**Scientist:** A tryptophan stands out in a loop between two helices of our target, a YozE SAM-like domain-containing protein from Sphingomonadales.

The target sequence is: MPFGQWLAEIAEINGDLHSLIMFSRADPLFPRDGEPDAVRSRLQSVWADQDLLPVVDEAERLWRSTCQGDSSGVTPSGKLRK

The starting antibody Fv, numbered sequentially along each chain, is: VH: QVQLVQSGAEVKKPGSSVKVSCKASGGTISNTPISWVRQAPGQGLEWMGWIIPDYDETNYAQKFQGRVIITADESSNTAYMELNSLKSEDTAVYYCAKGEIVKVYYGGRSKYEYSEIWGQGTMVTVSS VL: DIVLTQTPLSLPVSLGDQASISCRSSQSLVDNYPFTAFHWYLQKPGQSPKLLIYKISNRASGVPDRFSGSGSGTDFTLKISRVEAEDLGVYFCSQYRLFVGITFGAGTKLELK

Structure prediction before any mutation:
Amino acid sequence: MPFGQWLAEIAEINGDLHSLIMFSRADPLFPRDGEPDAVRSRLQSVWADQDLLPVVDEAERLWRSTCQGDSSGVTPSGKLRK
Amino acid sequence: QVQLVQSGAEVKKPGSSVKVSCKASGGTISNTPISWVRQAPGQGLEWMGWIIPDYDETNYAQKFQGRVIITADESSNTAYMELNSLKSEDTAVYYCAKGEIVKVYYGGRSKYEYSEIWGQGTMVTVSS
Amino acid sequence: DIVLTQTPLSLPVSLGDQASISCRSSQSLVDNYPFTAFHWYLQKPGQSPKLLIYKISNRASGVPDRFSGSGSGTDFTLKISRVEAEDLGVYFCSQYRLFVGITFGAGTKLELK
């Protein structure tokens, strides 16, 4: 699953990723087929809140541990497994 | 550092159009929005619209919708603002402005800083 | 549209005075739209505007620490602890809403008595 799509579909509402997840759903041109750098580029392109850019680093680490190595890190309902 | 250099002053008649250019040097017009802002003599700042060149994405202030066209040519590193159906109240200095976000790296963490560069302004006078 | 109302519109000072400029938003900038930023600009005579304070309280590069910004919701304040001659000019507040646009306050002219 591409990083952009994963981020927009994740069910985590409260936590460190919340603001970035909200952005991914609010932006009509969010790069759903994109890798982490495409998301960083989009945030910079809209001159987004600078605090969102470090959150991408955290989201990328989580995505790589759950989707690229083991998809069982995300529950069937799309919630993060802790 | 990015610099923005605008085209020279223009005198126009009512009903005509003006196209102001804004050329970037020392960096690219891409990656962040280019805004156009005007200032009538003795007045405040009025945002007209922006373009995000990478996406050809424009957004216009409601007041200027239908009269303003903002474009960008990435090959010449230049943004343009065209204002149509000019009236005397369009007499103003027209500015382009570009936001930037600069990444500062330390110890496996990144810190991002905001900056903003403005062109020198272009006086457009609309008179009979 | 969000309306930003600055007070005062003219602020006469002597060098060394403290100065305080207010900006009030017609709508909350935090509660109603989380993708909004609030900025201050300074335009010196004969110059283009320059970013002074971004995101309420962050000084832009090269801005002296005598400038401070504060506020939340609808009420925002710019303070200058000791006015110097290079601080004279017009101060504008601004809001930046992702996917919507930008608005400016009408400006506050900081000038000598």

**Colleague:** That tryptophan is W47. I label antibody residues heavy-chain or light-chain, so unlabelled ones belong to the target. Every structure and outcome here is predicted, and none is measured.

**Scientist:** What does the first trial, heavy-chain P33I, do?

**Colleague:** The proline, in CDR-H1, rests against S45, V46 and W47. With isoleucine, the design is predicted to bind worse, so the start remains the incumbent, our best design so far. No reliable pose emerges to explain why.

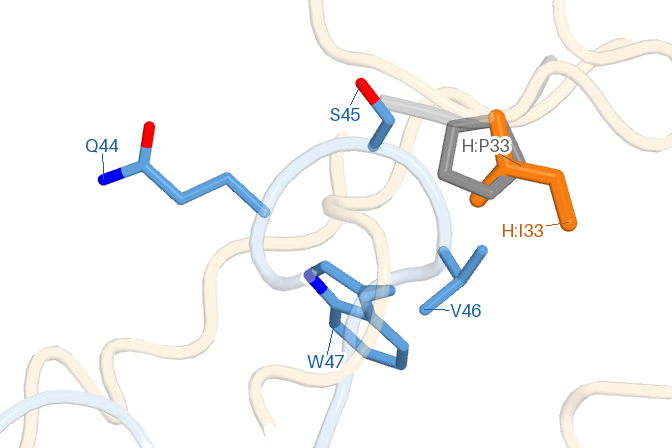
Heavy-chain P33I overlaid on the earlier pose, with the old side chain gray, the new one orange, and target Q44, S45, V46 and W47 blue. Dashes in these pictures mark polar contacts in a single prediction; the text follows the consensus of the predictions, so the two can differ.

**Scientist:** And heavy-chain P33I together with heavy-chain Y112F?

**Colleague:** The tyrosine, in CDR-H3, lies against Q50, L53 and P54. The pair is inferior by the score. Its placement is uncertain, and since the isoleucine already hurts alone, I cannot blame the missing hydroxyl.

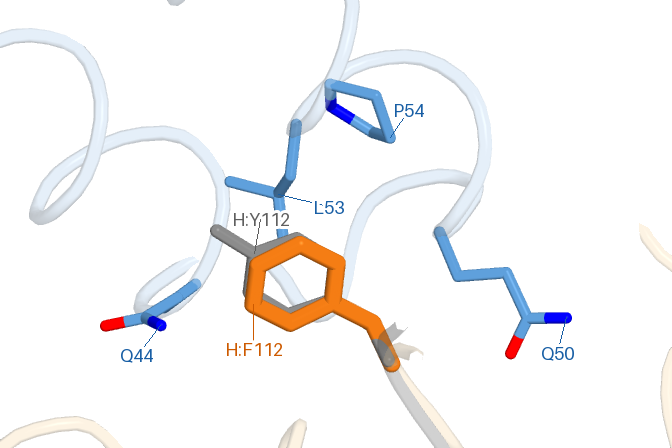
Heavy-chain Y112F overlaid on the earlier pose, near target Q50, L53 and P54.

**Scientist:** What about heavy-chain N31Y with heavy-chain E100M?

**Colleague:** The asparagine makes a backbone hydrogen bond to S45, and the glutamate grazes W47. Predicted affinity is about the same, so the incumbent stays. Both contacts persist, and light-chain P34 picks up A26. A backbone bond needs no particular side chain, which may explain the tolerance for tyrosine.

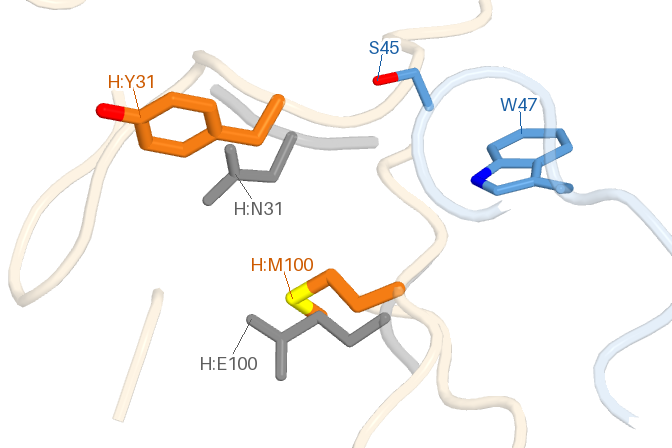
Heavy-chain N31Y and E100M beside target S45 and W47.

**Scientist:** How does heavy-chain E57V fare?

**Colleague:** This CDR-H2 glutamate touches L29 and forms a salt bridge with R42. The mutation is predicted to destabilize the complex. There is no dependable pose, but valine cannot pair with arginine's positive charge, so the lost bridge is a likely cause.

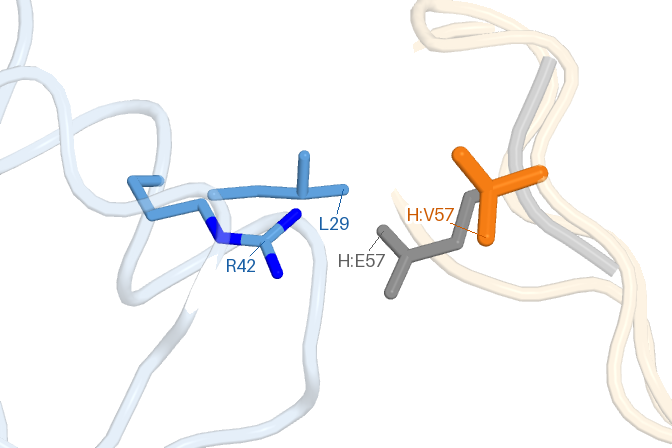
Heavy-chain E57V with target L29 and R42.

**Scientist:** What happens with light-chain H39K and light-chain L98M?

**Colleague:** The histidine has no consistent target contact, while the CDR-L3 leucine sits against F23 and V46. The modelled interaction is essentially unchanged, and neither mutation is kept. Lysine finds no steady partner. Methionine, also hydrophobic, holds the leucine's contacts and reaches A48, while light-chain K55 loses Q50.

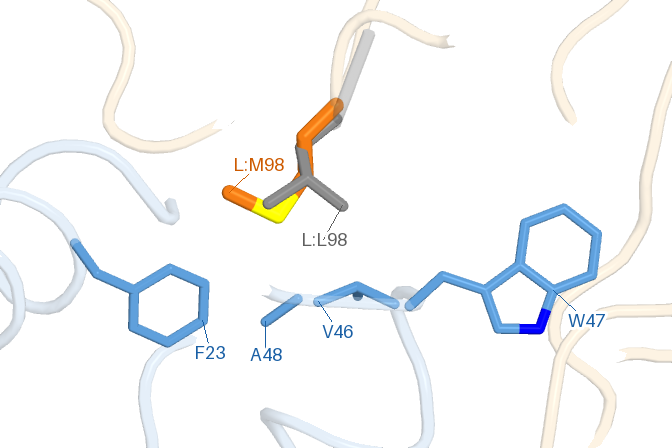
Light-chain L98M among target F23, V46, W47 and A48.

**Scientist:** And heavy-chain Y55A?

**Colleague:** That CDR-H2 ring covers L29, R42 and S45. The variant is predicted to bind about as well, leaving the incumbent in place. Alanine makes no lasting contact, heavy-chain I101 loses L53, and light-chain P34 gains S19. Apparently a side chain can touch the target broadly and still be dispensable.

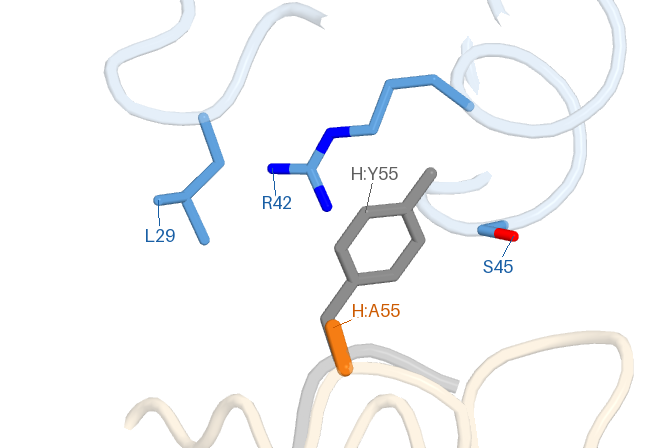
Heavy-chain Y55A near target L29, R42 and S45.

**Scientist:** What comes of heavy-chain E57Q plus light-chain K55W?

**Colleague:** The glutamate pairs with R42, and the CDR-L2 lysine bridges to D49 and D51 while touching Q50. Predicted affinity decreases, with no trustworthy pose. Both mutations remove a charge that complements the target, a plausible cost that I cannot divide between them.

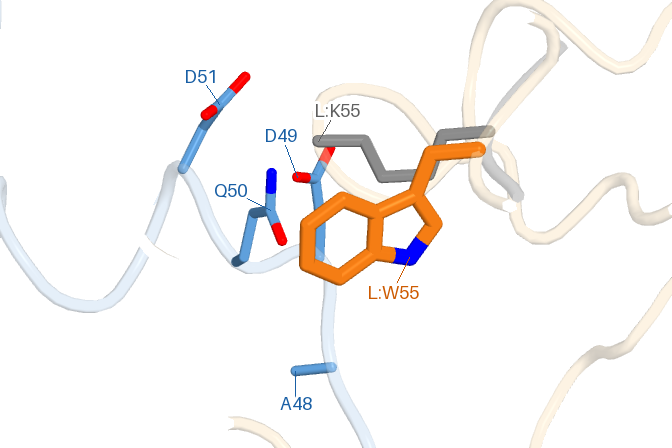
Light-chain K55W overlaid on the earlier pose, beside target D49, Q50 and D51.

**Scientist:** How about heavy-chain Y112F with light-chain L98R?

**Colleague:** The tyrosine meets Q50, L53 and P54, and the leucine meets F23 and V46. Here the modelled interaction gets weaker. The geometry is unresolved. A charged arginine may suit that hydrophobic patch poorly, though neither mutation is isolated.

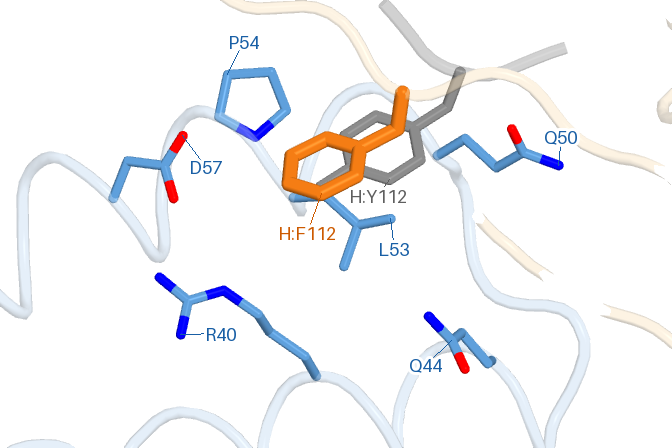
Heavy-chain Y112F with target residues including Q50, L53 and P54.

**Scientist:** What do heavy-chain Y114V and light-chain F35M do?

**Colleague:** The CDR-H3 tyrosine leans on W47, and the CDR-L1 phenylalanine on M22, F23 and A26. This design is predicted to bind better and becomes the incumbent. Valine touches W47 and Q50, while methionine retains F23 and A26.

Elsewhere, hydrogen bonds form from heavy-chain D54 to S45 and from light-chain Y54 to Q50, and light-chain P34 meets S19. Heavy-chain I101 loses L53, and light-chain K55 loses Q50. Removing bulky rings may let the loops settle differently, but the credit belongs to the pair.

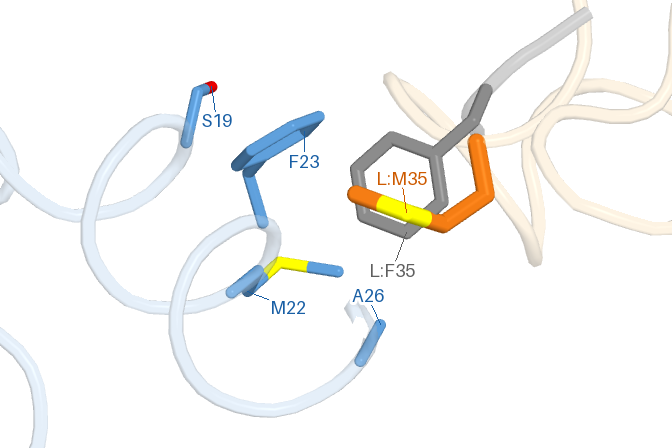
Light-chain F35M beside target S19, M22, F23 and A26.

**Scientist:** From there, what about heavy-chain Y112L with light-chain K55Q?

**Colleague:** The tyrosine still lies along Q50, L53 and P54, and the lysine pairs with D49 and D51. The result is far inferior by the score and cannot be placed reliably. Losing the charge, the aromatic surface or both could be responsible.

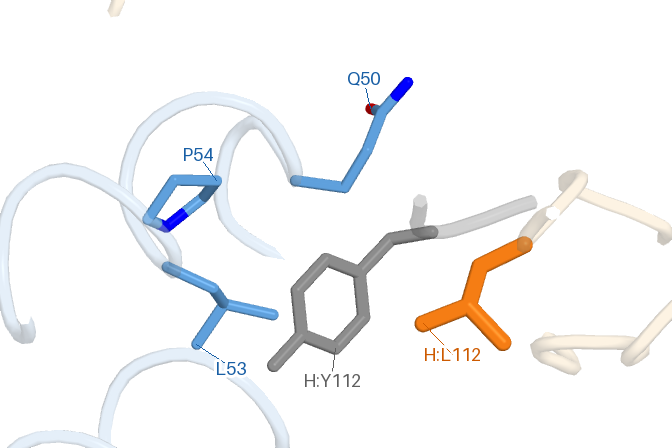
Heavy-chain Y112L overlaid on the earlier pose, with target Q50, L53 and P54.

**Scientist:** And light-chain K55G alone?

**Colleague:** That takes away the same lysine facing D49 and D51. Predicted affinity decreases sharply. Although no clear pose results, this single mutation shows that the position matters, probably because the neighbouring aspartates favor a positive partner. Glycine may also loosen the loop.

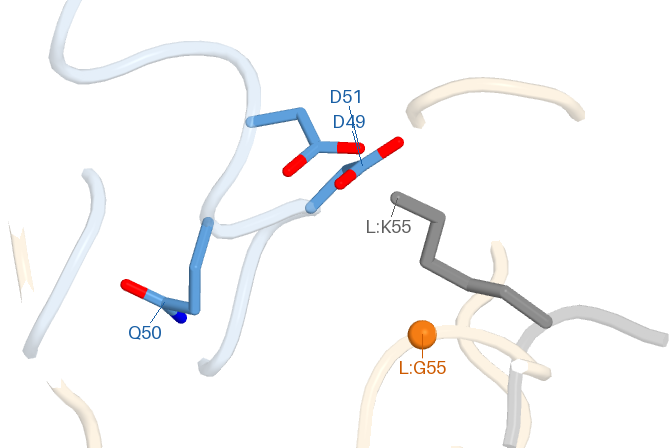
Light-chain K55G near target D49, Q50 and D51.

**Scientist:** What follows from heavy-chain G99S and light-chain Y96F?

**Colleague:** The CDR-H3 glycine only brushes W47. The CDR-L3 tyrosine contacts W47 and hydrogen-bonds to the V46 backbone. By the score it is roughly a tie, so neither is carried forward. Serine and phenylalanine both lie against W47, but the bond to V46 goes with the hydroxyl. Heavy-chain Y112 also loses P54, while heavy-chain V114 loses Q50 and light-chain Y54 its hydrogen bond there. Gains and losses may cancel.

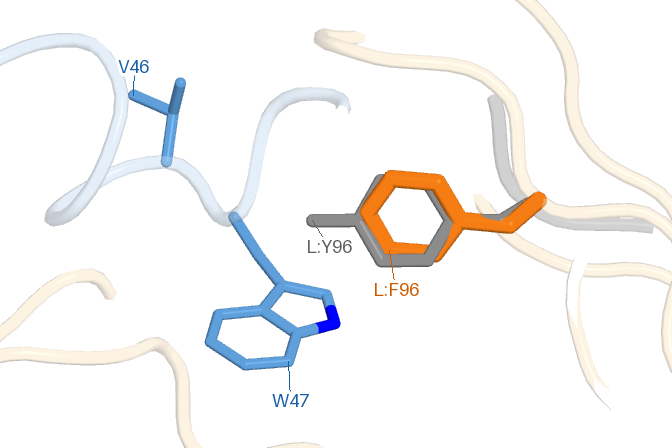
Light-chain Y96F with target V46 and W47.

**Scientist:** What does light-chain Y54Q change?

**Colleague:** This framework tyrosine rests on Q50 and hydrogen-bonds to it. The modelled interaction gets much weaker, without a convincing pose. The previous trial loses that hydrogen bond at no net cost, so I suspect the ring matters more, through packing or by supporting nearby loops.

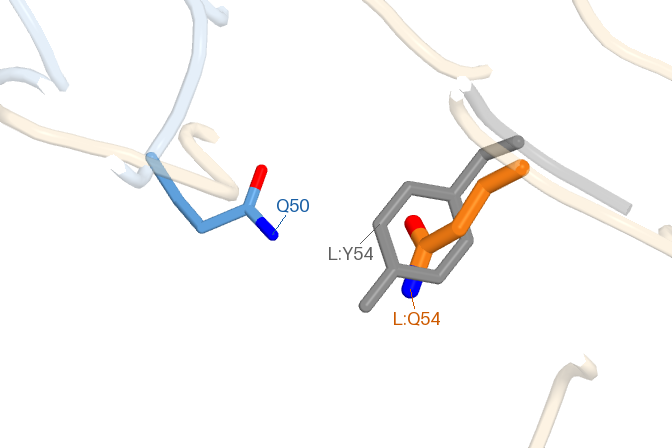
Light-chain Y54Q overlaid on the earlier pose, next to target Q50.

**Scientist:** And heavy-chain G99S with light-chain Y33P?

**Colleague:** The glycine skims W47, and the CDR-L1 tyrosine both touches and hydrogen-bonds to D49. Together they are predicted to destabilize the complex. The arrangement is uncertain. Proline cannot supply that bond and restricts the backbone, making it a suspect, although its effect is not isolated.

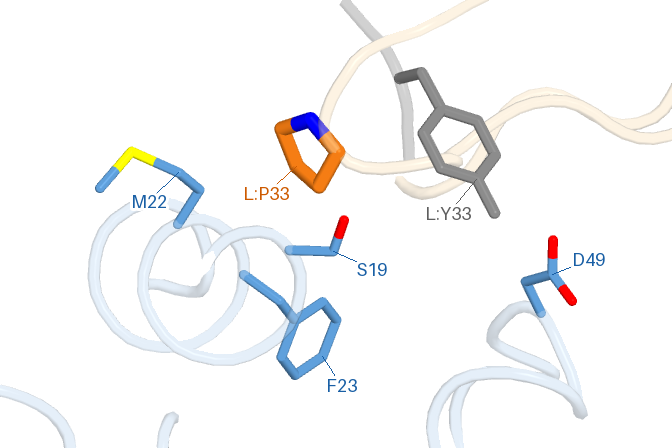
Light-chain Y33P among target S19, M22, F23 and D49.

**Scientist:** How does heavy-chain V114Q turn out?

**Colleague:** The valine touches W47 and Q50. Predicted affinity increases greatly, giving a new incumbent. Glutamine keeps both contacts, heavy-chain E100 gains a backbone hydrogen bond to W47, and light-chain Y33 reaches S19. Heavy-chain Y112 loses P54, and light-chain Y54 again loses its bond to Q50. This gain belongs to one mutation. A longer, polar side chain probably suits a loop with exposed hydrogen-bonding groups better than short, branched valine does.

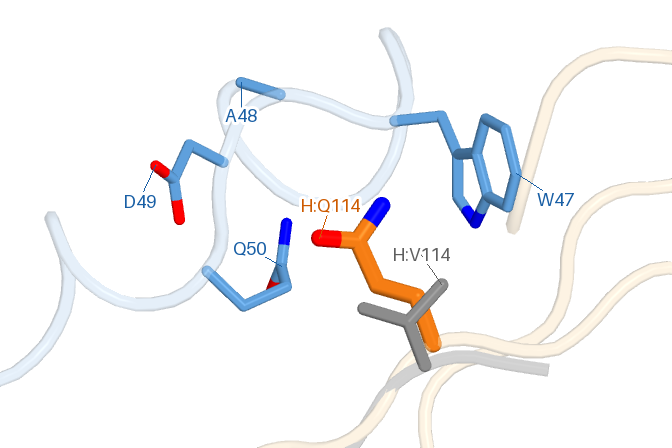
Heavy-chain V114Q beside target W47, A48, D49 and Q50.

**Scientist:** What about heavy-chain I101V with light-chain F99L?

**Colleague:** The CDR-H3 isoleucine now contacts Q44, W47 and Q50, and the CDR-L3 phenylalanine spans F23, A26, D27, P28 and V46. The variant is predicted to bind worse. Valine retains only Q50 and leucine only D27, while light-chain M35 loses a contact with M22. Both replacements are smaller, so reduced surface coverage is the likely cost.

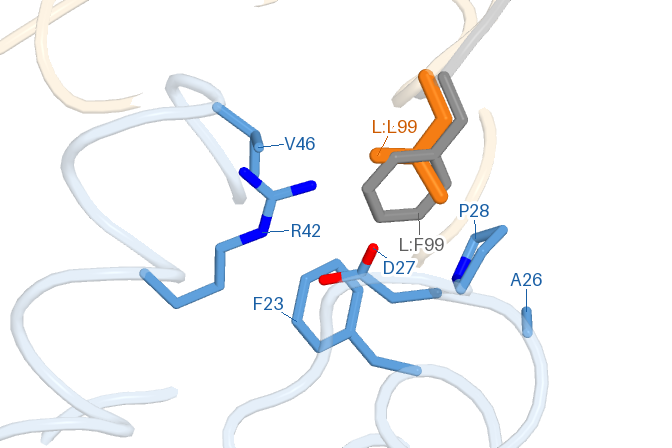
Light-chain F99L with target F23, A26, D27, P28, R42 and V46.

**Scientist:** And heavy-chain P33I combined with heavy-chain G99S?

**Colleague:** The proline still meets S45, V46 and W47, while the glycine hardly reaches W47. The combination is superior by the score and becomes the incumbent. Both new side chains press against W47, and heavy-chain Q114 gains a hydrogen bond to it. Heavy-chain I101 trades W47 for L53, and heavy-chain Y112 regains P54, while light-chain Y33 loses S19 and light-chain M35 loses M22.

Neither mutation brings a gain in its earlier settings. Their value may depend on each other, or on the changes already carried forward.

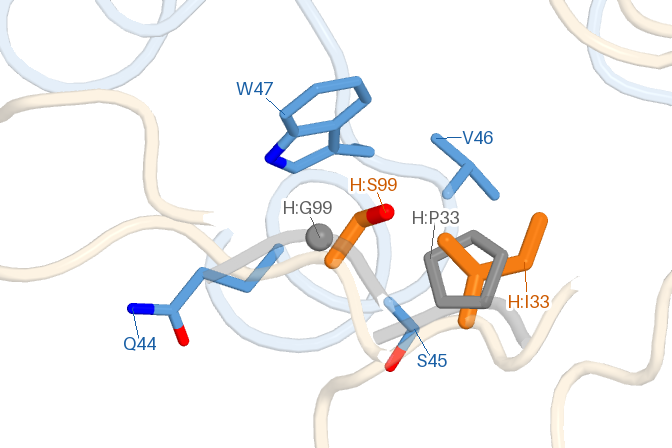
Heavy-chain P33I and G99S near target Q44, S45, V46 and W47.

**Scientist:** Which design is best overall?

**Colleague:** This one, which is predicted to bind far better than the start and has a confidently modelled interface. It carries heavy-chain P33I, G99S and Y114Q, plus light-chain F35M.

Its sequence is: VH: QVQLVQSGAEVKKPGSSVKVSCKASGGTISNTIISWVRQAPGQGLEWMGWIIPDYDETNYAQKFQGRVIITADESSNTAYMELNSLKSEDTAVYYCAKSEIVKVYYGGRSKYEQSEIWGQGTMVTVSS VL: DIVLTQTPLSLPVSLGDQASISCRSSQSLVDNYPMTAFHWYLQKPGQSPKLLIYKISNRASGVPDRFSGSGSGTDFTLKISRVEAEDLGVYFCSQYRLFVGITFGAGTKLELK

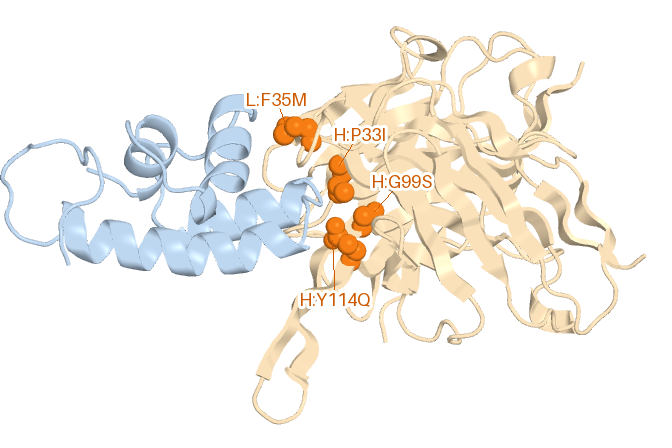
The final complex, with the target pale blue, the binder pale orange, and side chains that differ from the start as orange spheres.

**Scientist:** So what does this target want from a binder?

**Colleague:** The predictions favor surrounding W47 with both packing and hydrogen bonds. The clearest choice is glutamine at heavy-chain 114, which in the final model bonds to W47 and the A48 backbone. In that setting, heavy-chain I33 and S99 are favored as a pair.

They also favor complementary charges on either side: lysine at light-chain 55 for D49 and D51, and glutamate at heavy-chain 57 for R42. Tyrosine is preferred at light-chain 54. On the weaker evidence of paired mutations, they favor a hydrophobic residue at light-chain 98 and phenylalanine at light-chain 99 over F23 and V46, along with heavy-chain I101, heavy-chain Y112 and light-chain Y33.

They argue against neutralizing the salt bridges, shrinking those packing residues, or putting a charge against F23 and V46. They also warn against judging a mutation beside W47 apart from its neighbours.